# Residue replacements in a nanobody against an Actinospica hemerythrin protein

The target is a hemerythrin domain-containing protein from Actinospica.

Target sequence: MPEGANAVTELRREHDAMEAMAARVASLEPCPERARLVHEVASRFLTHARAEQRFLYPALRRYLPAGGSDAVEQTRQDDAAEQIALSIDRAGEDSDAYEALVNQLMLDIQRHVATQETVLLPTLLDTCPPEDLNNLGRQLRAGLADEREGDA

Starting nanobody sequence: QVQLVESGGSLVQPGGSLRLSCAASGRTDSIAIVGWFRQAPGKEREFVAAIDVSAGYTNYADSAKGRFTLSRDNTKNTVYLQMNSLKPDDTAVYYCAALVLDLSGTYAGEFNYWGQGTQVTVSS

Co-folded model of the target and the binder:
């Protein structure tokens, strides 16, 4: 059993999963399967974002040079994406607005991943002590499990 | 479609400074991240620094930390790399690159638009 998947490794795993789902949505014409995938990717993103708000963003505040403002901006982006996801559910797939909302959600997920993978996580890897990064990884794993259990 | 043009590369003495510019045109509202890379003769291209153009988050390679600073002017769609305390090892072609969001579904970790490069030479 791997003992040492740190926070960066765990988040990359989550980002890969979300991107694979988003790529699948982008490859499909409108259909019931696509609508189910849209719901699934939205749910996974929101669970991911809640775990990050609980565990990652406090670490950004602690270890990154501009971590306070970084955490505030990441939270703002998460809230905006949550509002898009809620709007998708309220509109329904028959709405004239549905496709624009789905496109916006996919772009929000892309931006989330791009920013974290290219800028924030490499900086965290450089500044956070390895044992703290391992502890954060354990917290993220547990937090993701809790959020998904709670979404039943 | 995005186009990137670098400028500011020059010959400079060790200890000197240069400011490189990366001007973007086209669909600039889709640019998420601008990065600087460099390639010295006979070496592989290496990462120097990147900036999230909307939020201003920055990331620097170890070779750049403390000497190089990224900044942006979003009204001109331009990113600047201020390089101080230059050393001969900094001699390279410097490339600006953009990570542009699209609806293809994946970020993929790749900068998908590249400039033509600007030569920086540090020698006495």
């Amino acid at each position: 059993m791997p003992e040492g998947a740190n926070a960066v490794t765990e988040l990359r795993r989550e980002h890969d999963a979300m991107e694979a789902m988003a790529a699948r949505v982008a490859s499909l014409e409108p259909c019931p399967e696509r609508a189910r995938l849209v719901h699934e990717v939205a749910s996974r993103f929101l669970t991911h974002a809640r775990a990050e708000q609980r565990f990652l963003y406090p670490a950004l505040r602690r270890y990154l040079p501009a971590g306070g403002s970084d955490a505030v901006e990441q939270t703002r982006q998460d809230d905006a994406a949550e509002q898009i996801a809620l709007s998708i559910d309220r509109a329904g797939e028959d709405s004239d607005a549905y496709e624009a909302l789905v496109n916006q959600l996919m772009l929000d997920i892309q931006r989330h991943v791009a920013t974290q993978e290219t800028v924030l996580l490499p900086t965290l890897l450089d500044t956070c002590p390895p044992e703290d990064l391992n502890n954060l990884g354990r917290q993220l794993r547990a937090g993701l499990a809790d959020e998904r259990e709670g979404d039943a | 479609q995005v186009q990137l043009v670098e400028s500011g590369g020059s010959l400079v003495q060790p200890g000197g400074s240069l400011r490189l510019s990366c001007a973007a045109s086209g669909r600039t509202d889709s640019i998420a991240i601008v990065g600087w890379f460099r390639q010295a003769p006979g070496k592989e291209r290496e990462f120097v620094a990147a900036i999230d153009v909307s939020a201003g988050y920055t990331n620097y390679a170890d070779s750049a930390k403390g000497r190089f600073t990224l900044s942006r002017d979003n009204t001109k769609n331009t990113v600047y790399l201020q390089m101080n305390s230059l050393k001969p090892d900094d001699t390279a072609v410097y490339y600006c690159a953009a990570l542009v969001l699209d609806l293809s579904g994946t970020y993929a970790g790749e900068f998908n638009y590249w400039g033509q490069g600007t030569q920086v030479t540090v020698s006495s």

All structures and binding effects described here are computed predictions, not measurements.

## L103E

Does L103E leave predicted binding unchanged? No, it goes down. In the parent sequence, Leu103 in the binder's CDR3 loop rests against the target's Asn103 and Leu107. With glutamate there, the binder cannot be placed reliably, probably because a charged side chain is a poor partner for a nonpolar leucine.

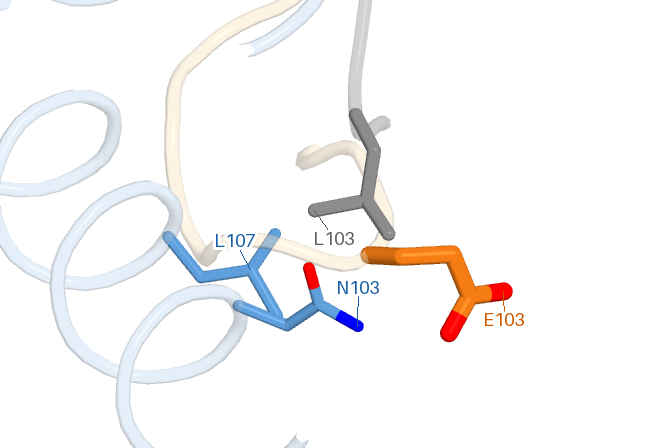
L103E laid onto the parent's pose, with the old side chain gray, the new one orange and target Asn103 and Leu107 blue. Only one of the repeated predictions is pictured each time, with dashes for its possible hydrogen bonds; some don't hold up in repeat predictions, and the text doesn't count them.

## N59Y and T106H

Is the design with N59Y and T106H a gain, a loss or neutral for predicted binding? A loss. The binder's Asn59, in CDR2, hydrogen-bonds to the backbone of target Thr118 and lies against Val119, while its Thr106, in CDR3, only grazes target Glu19. The new design has no dependable pose. Losing the asparagine's hydrogen bond is a plausible cause, but the two replacements cannot be separated here.

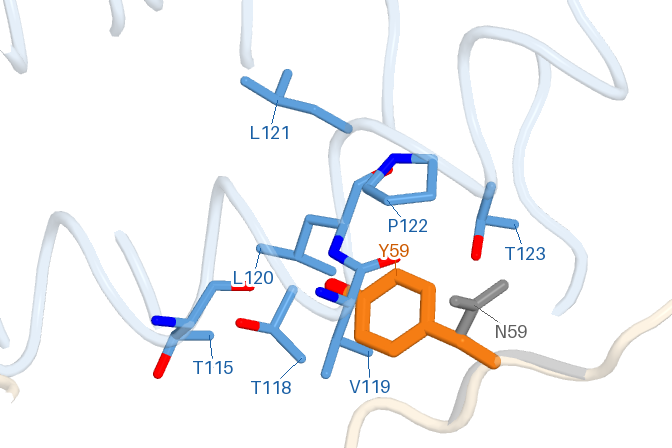
N59Y laid onto the parent's pose, near target Thr118, Val119 and Pro122.

## F111K

Would the F111K design be expected to bind less well than the parent sequence? Yes, less well. The binder's Phe111, in CDR3, sits against target Thr118, and with lysine the binding arrangement becomes uncertain. A flexible, charged chain probably cannot cover threonine's methyl group as a broad ring can.

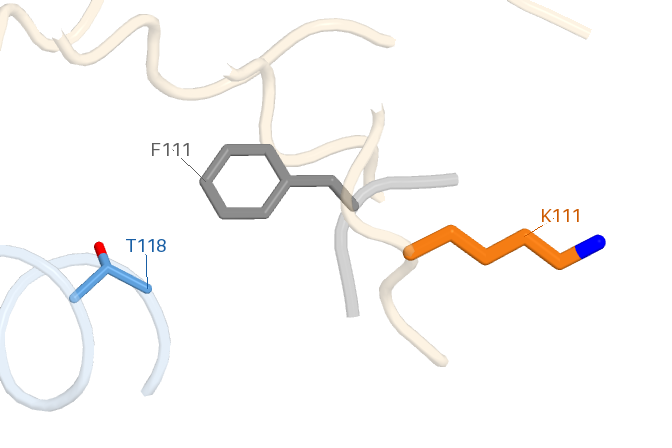
F111K beside target Thr118.

## Y107F

Does Y107F raise, lower or preserve predicted binding? It raises it greatly. The binder's Tyr107, in CDR3, touches target Glu19 and Val113 and makes a backbone hydrogen bond to Glu19. Phe107 loses that bond but keeps both neighbors and adds target Gln110 and Ala114.

The two side chains differ only by a hydroxyl group. Without it, the ring may settle more easily onto the nonpolar patch formed by target Val113 and Ala114. This design becomes the parent sequence.

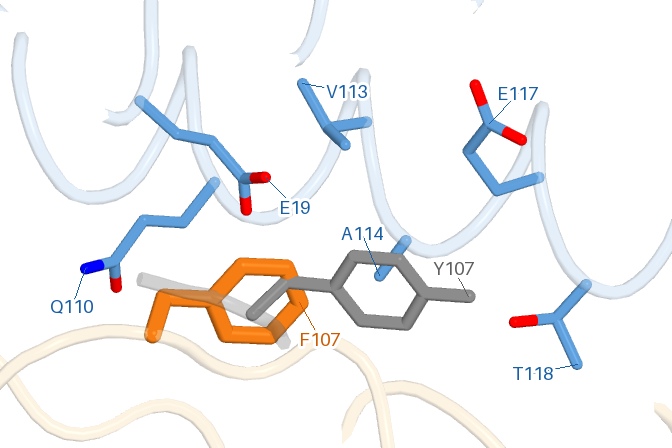
Y107F among target Glu19, Gln110, Val113 and Ala114.

## T106F and G109E

Where does the design with T106F and G109E land relative to the parent sequence? Above it in predicted binding. In the binder's CDR3, Thr106 only brushes target Ala23, whereas Phe106 lies against Ala22, Ala23 and Gln110. Binder Gly109 skims target Thr118, while Glu109 sits near the like charges of target Asp16 and Glu19. Binder Ala108 also gains target Gln110, and binder Phe107 lets go of target Glu19 and Ala114.

A ring covering two alanines may outweigh some charge repulsion, but neither replacement is tested alone. Both are carried forward.

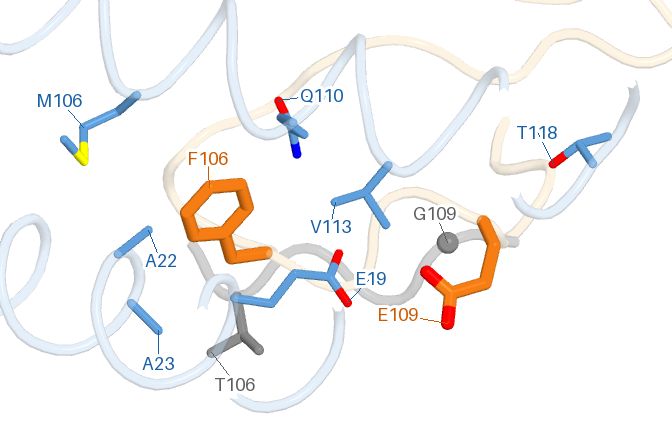
T106F and G109E with target Glu19, Ala22, Ala23, Gln110 and Thr118.

## S54E and F111T

Do S54E and F111T leave predicted binding unchanged? No, it falls sharply. The binder's Ser54, in CDR2, scarcely reaches target Arg111, and its Phe111 still covers target Thr118. Glutamate could in principle pair with the arginine, but no trustworthy pose emerges. Removing the ring is a likely contributor, given F111K, although S54E may share the blame.

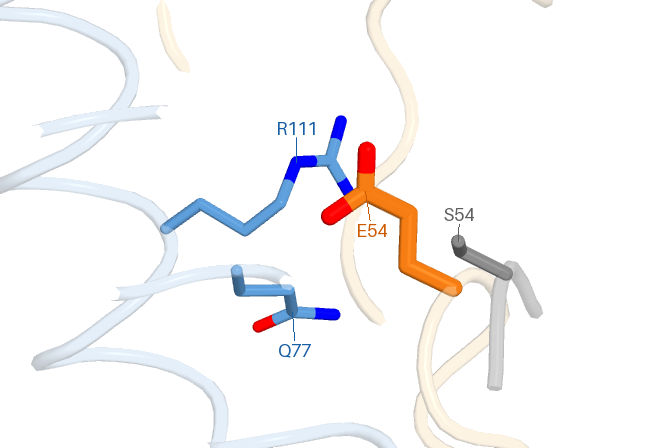
S54E laid onto the parent's pose, near target Gln77 and Arg111.

## F111V

Is F111V a gain, a loss or neutral for predicted binding? A large loss. Valine replaces the binder's ring at target Thr118, and the complex can no longer be modelled with confidence. Since valine is nonpolar too, hydrophobicity alone seems insufficient. The position appears to need phenylalanine's reach or flat shape.

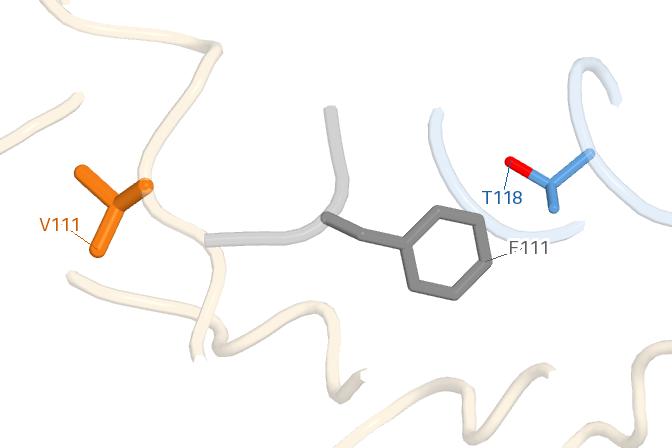
F111V laid onto the parent's pose, beside target Thr118.

## L103G

Would the L103G design be expected to bind less well than the parent sequence? Yes, far less well. Binder Leu103 now contacts target Asn103, Met106 and Leu107. Glycine removes the side chain and may loosen the loop, and no reliable placement is found. Together with L103E, this suggests that the patch needs nonpolar bulk.

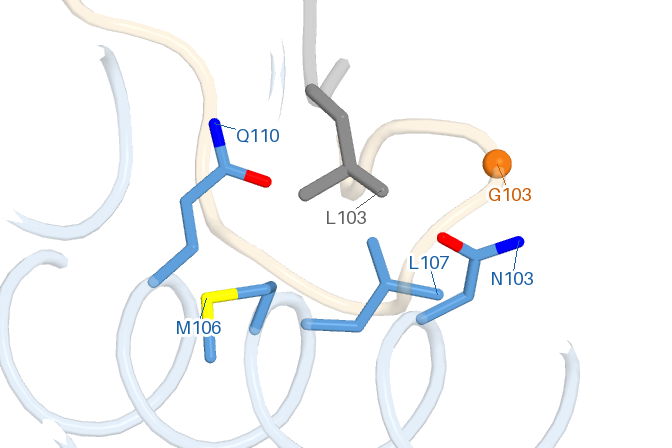
L103G laid onto the parent's pose, near target Asn103, Met106 and Leu107.

## A32W

Does A32W raise, lower or preserve predicted binding? It lowers it. The binder's Ala32, in CDR1, has only glancing contact with target Arg111. Trp32 leans on that arginine and hydrogen-bonds to target Thr115. Binder Ile33 and Leu101 also gain packing around target Ala114, and binder Glu109 is no longer close to target Asp16. These changes look favorable, so the contacts do not explain the decline.

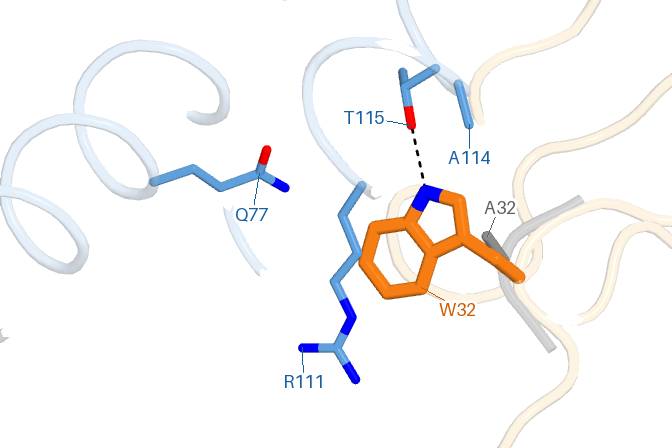
A32W among target Gln77, Arg111, Ala114 and Thr115.

## V53T

Where does the V53T design land relative to the parent sequence? Above it in predicted binding. The binder's Val53, in CDR2, makes no consistent target contact, and Thr53 only grazes target Arg111. The larger changes occur nearby: binder Ile33 gains target Ala114 and Thr118, and binder Ser54 hydrogen-bonds to target Gln77. In exchange, binder Asp52 loses its hydrogen bond to target Thr115, and binder Tyr57 loses its contact with target Glu73 and its bond to Gln74.

Threonine resembles valine in shape but is more polar, so it may act indirectly by adjusting how the loop sits. V53T joins the parent sequence.

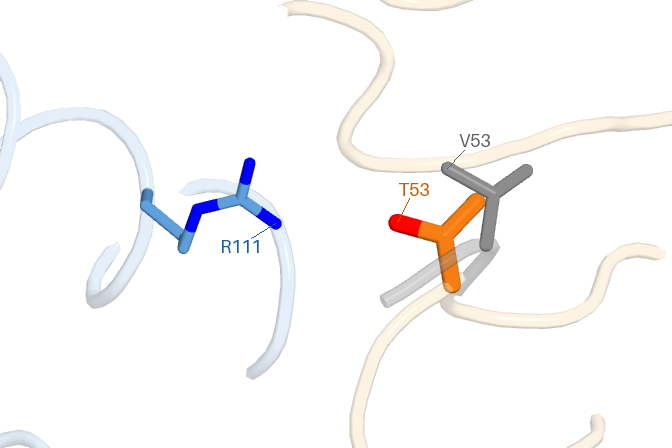
V53T near target Arg111.

## L101E

Does L101E leave predicted binding unchanged? No, it drops steeply. The binder's Leu101, in CDR3, lies against target Gln110 and Arg111, and the glutamate design finds no convincing pose. Although a nearby arginine might seem to invite an acid, leucine probably uses the hydrocarbon stems of these long polar residues, where a charge would be costly to bury.

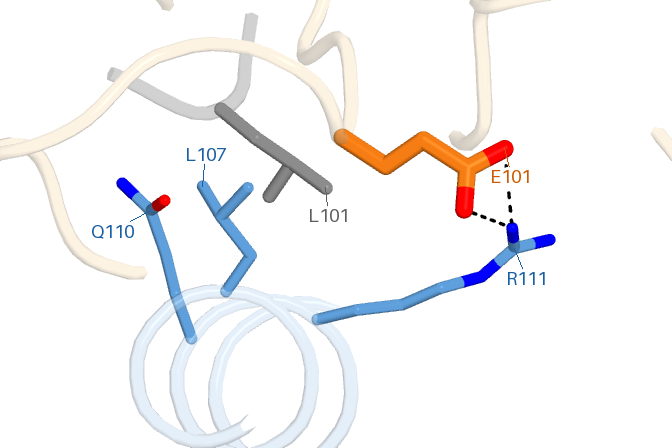
L101E beside target Leu107, Gln110 and Arg111.

## A55V and E110Y

Is the design with A55V and E110Y a gain, a loss or neutral for predicted binding? A large loss. In the binder's CDR2, Ala55 touches target Glu73, and Val55 adds target Asp70. In CDR3, Glu110 has no regular partner, whereas Tyr110 meets target Glu117.

Elsewhere, binder Ala108 loses its backbone hydrogen bond to target Glu19 and its contact with Val113. Binder Leu103 gives up target Asn103 but gains a backbone bond to Gln110. The added bulk may shift CDR3 out of place, though either replacement could be responsible.

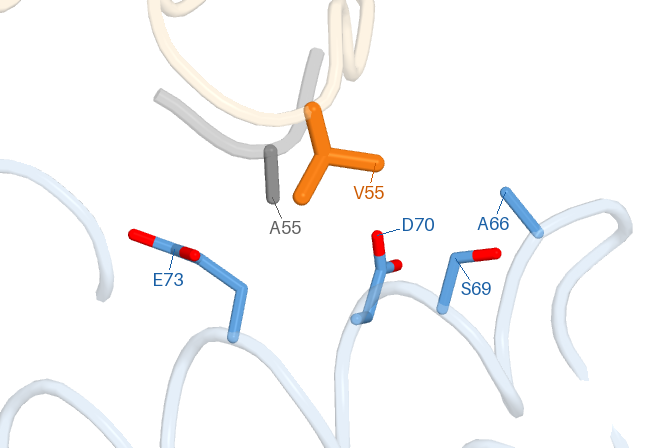
A55V near target Ala66, Ser69, Asp70 and Glu73.

## F106H

Would the F106H design be expected to bind less well than the parent sequence? No, about as well. Binder Phe106 rests on target Glu19, Ala22 and Gln110, while His106 merely brushes Glu19 and Ala23. The backbone hydrogen bond to target Glu19 passes from binder Ala108 to Phe107, which also reaches target Met18. Binder Tyr57 regains its bond to target Gln74, while binder Thr58 and Leu103 lose contacts with target Thr123 and Met106, respectively.

These shifts may cancel out. The result also hints that N59Y causes the earlier loss alongside T106H, although that design has a different parent. The parent sequence keeps Phe106.

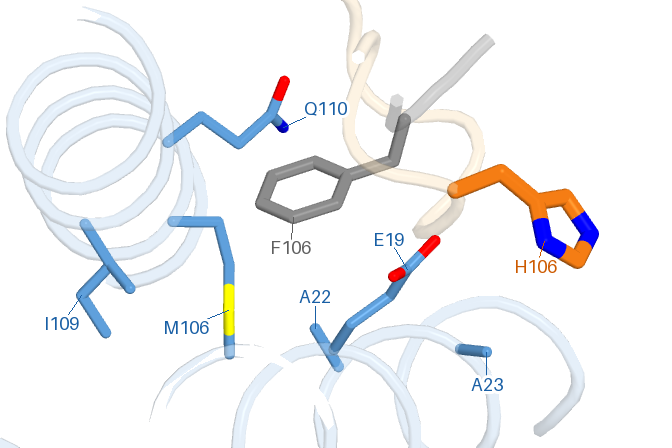
F106H among target Glu19, Ala22, Ala23 and Gln110.

## D52G

Does D52G raise, lower or preserve predicted binding? It lowers it greatly. The binder's Asp52, in CDR2, sits against target Thr115, and with glycine the pose becomes uncertain. The parent sequence already lacks the hydrogen bond between these two residues, so the aspartate may matter for its packing or for holding the loop in shape.

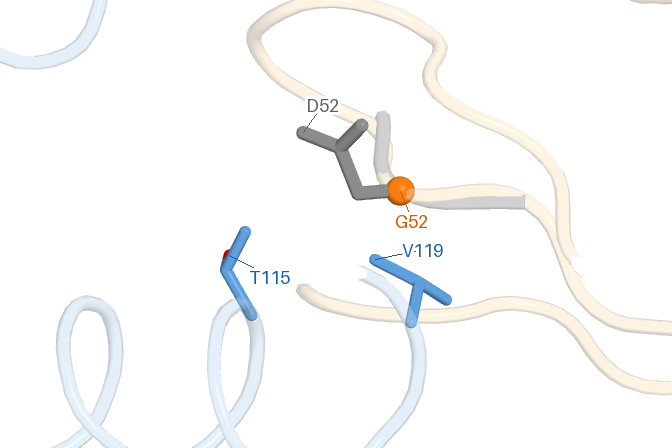
D52G laid onto the parent's pose, near target Thr115 and Val119.

## D29A and A32D

Where does the design with D29A and A32D land relative to the parent sequence? Far below it in predicted binding. In the binder's CDR1, Asp29 makes a backbone hydrogen bond to target Arg111, and Ala32 lightly touches target Arg111 and Ala114. The new design cannot be positioned with confidence. A preference for a small residue at binder position 32 would fit both this result and A32W, but the effect of D29A is not isolated.

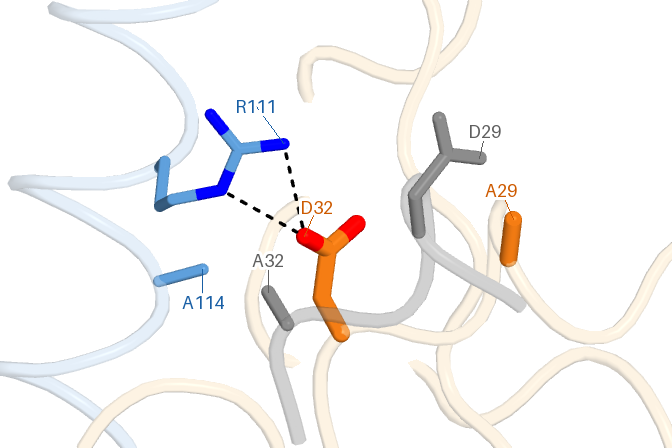
D29A and A32D near target Arg111 and Ala114.

## The resulting design

The best design carries V53T, T106F, Y107F and G109E. It has a confidently modelled interface and is predicted to bind far better than the starting nanobody.

Final sequence: QVQLVESGGSLVQPGGSLRLSCAASGRTDSIAIVGWFRQAPGKEREFVAAIDTSAGYTNYADSAKGRFTLSRDNTKNTVYLQMNSLKPDDTAVYYCAALVLDLSGFFAEEFNYWGQGTQVTVSS

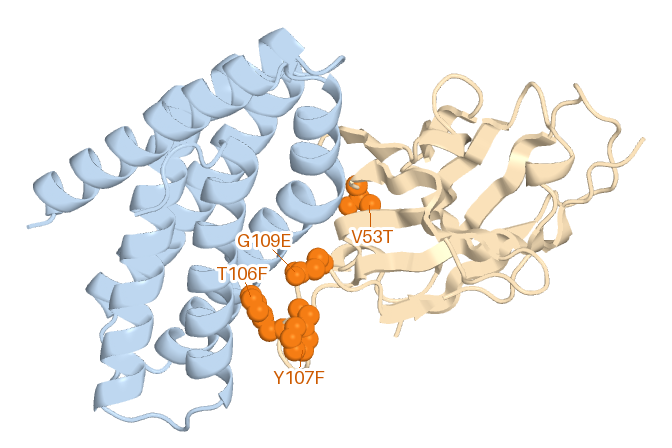
The whole final complex, with the target pale blue, the binder pale orange and the side chains of V53T, T106F, Y107F and G109E as orange spheres.

## What this target wants from a binder

The predictions favor nonpolar CDR3 side chains against the target's helices. Binder position 101 suits leucine beside target Gln110 and Arg111, position 103 suits leucine beside target Met106 and Leu107, and position 111 suits phenylalanine over target Thr118. At binder position 107, phenylalanine is much preferred to tyrosine. Position 106 accepts phenylalanine or histidine, and the gain with Phe106 is seen only together with Glu109.

In the binder's CDR2, the predictions favor Asp52, Thr53 and, less certainly, Asn59 with its bond to the target backbone. Binder Ile33 and Tyr57 pack around target Val119, and binder Lys65 forms a salt bridge with target Asp126, although no replacement tests these positions.

The predictions argue against adding charge or removing bulk at binder positions 103 and 111, and against glutamate at 101, glycine at 52 or tryptophan at 32. Extra contacts alone are a poor guide, since a larger side chain can touch more of the target and still lower predicted binding.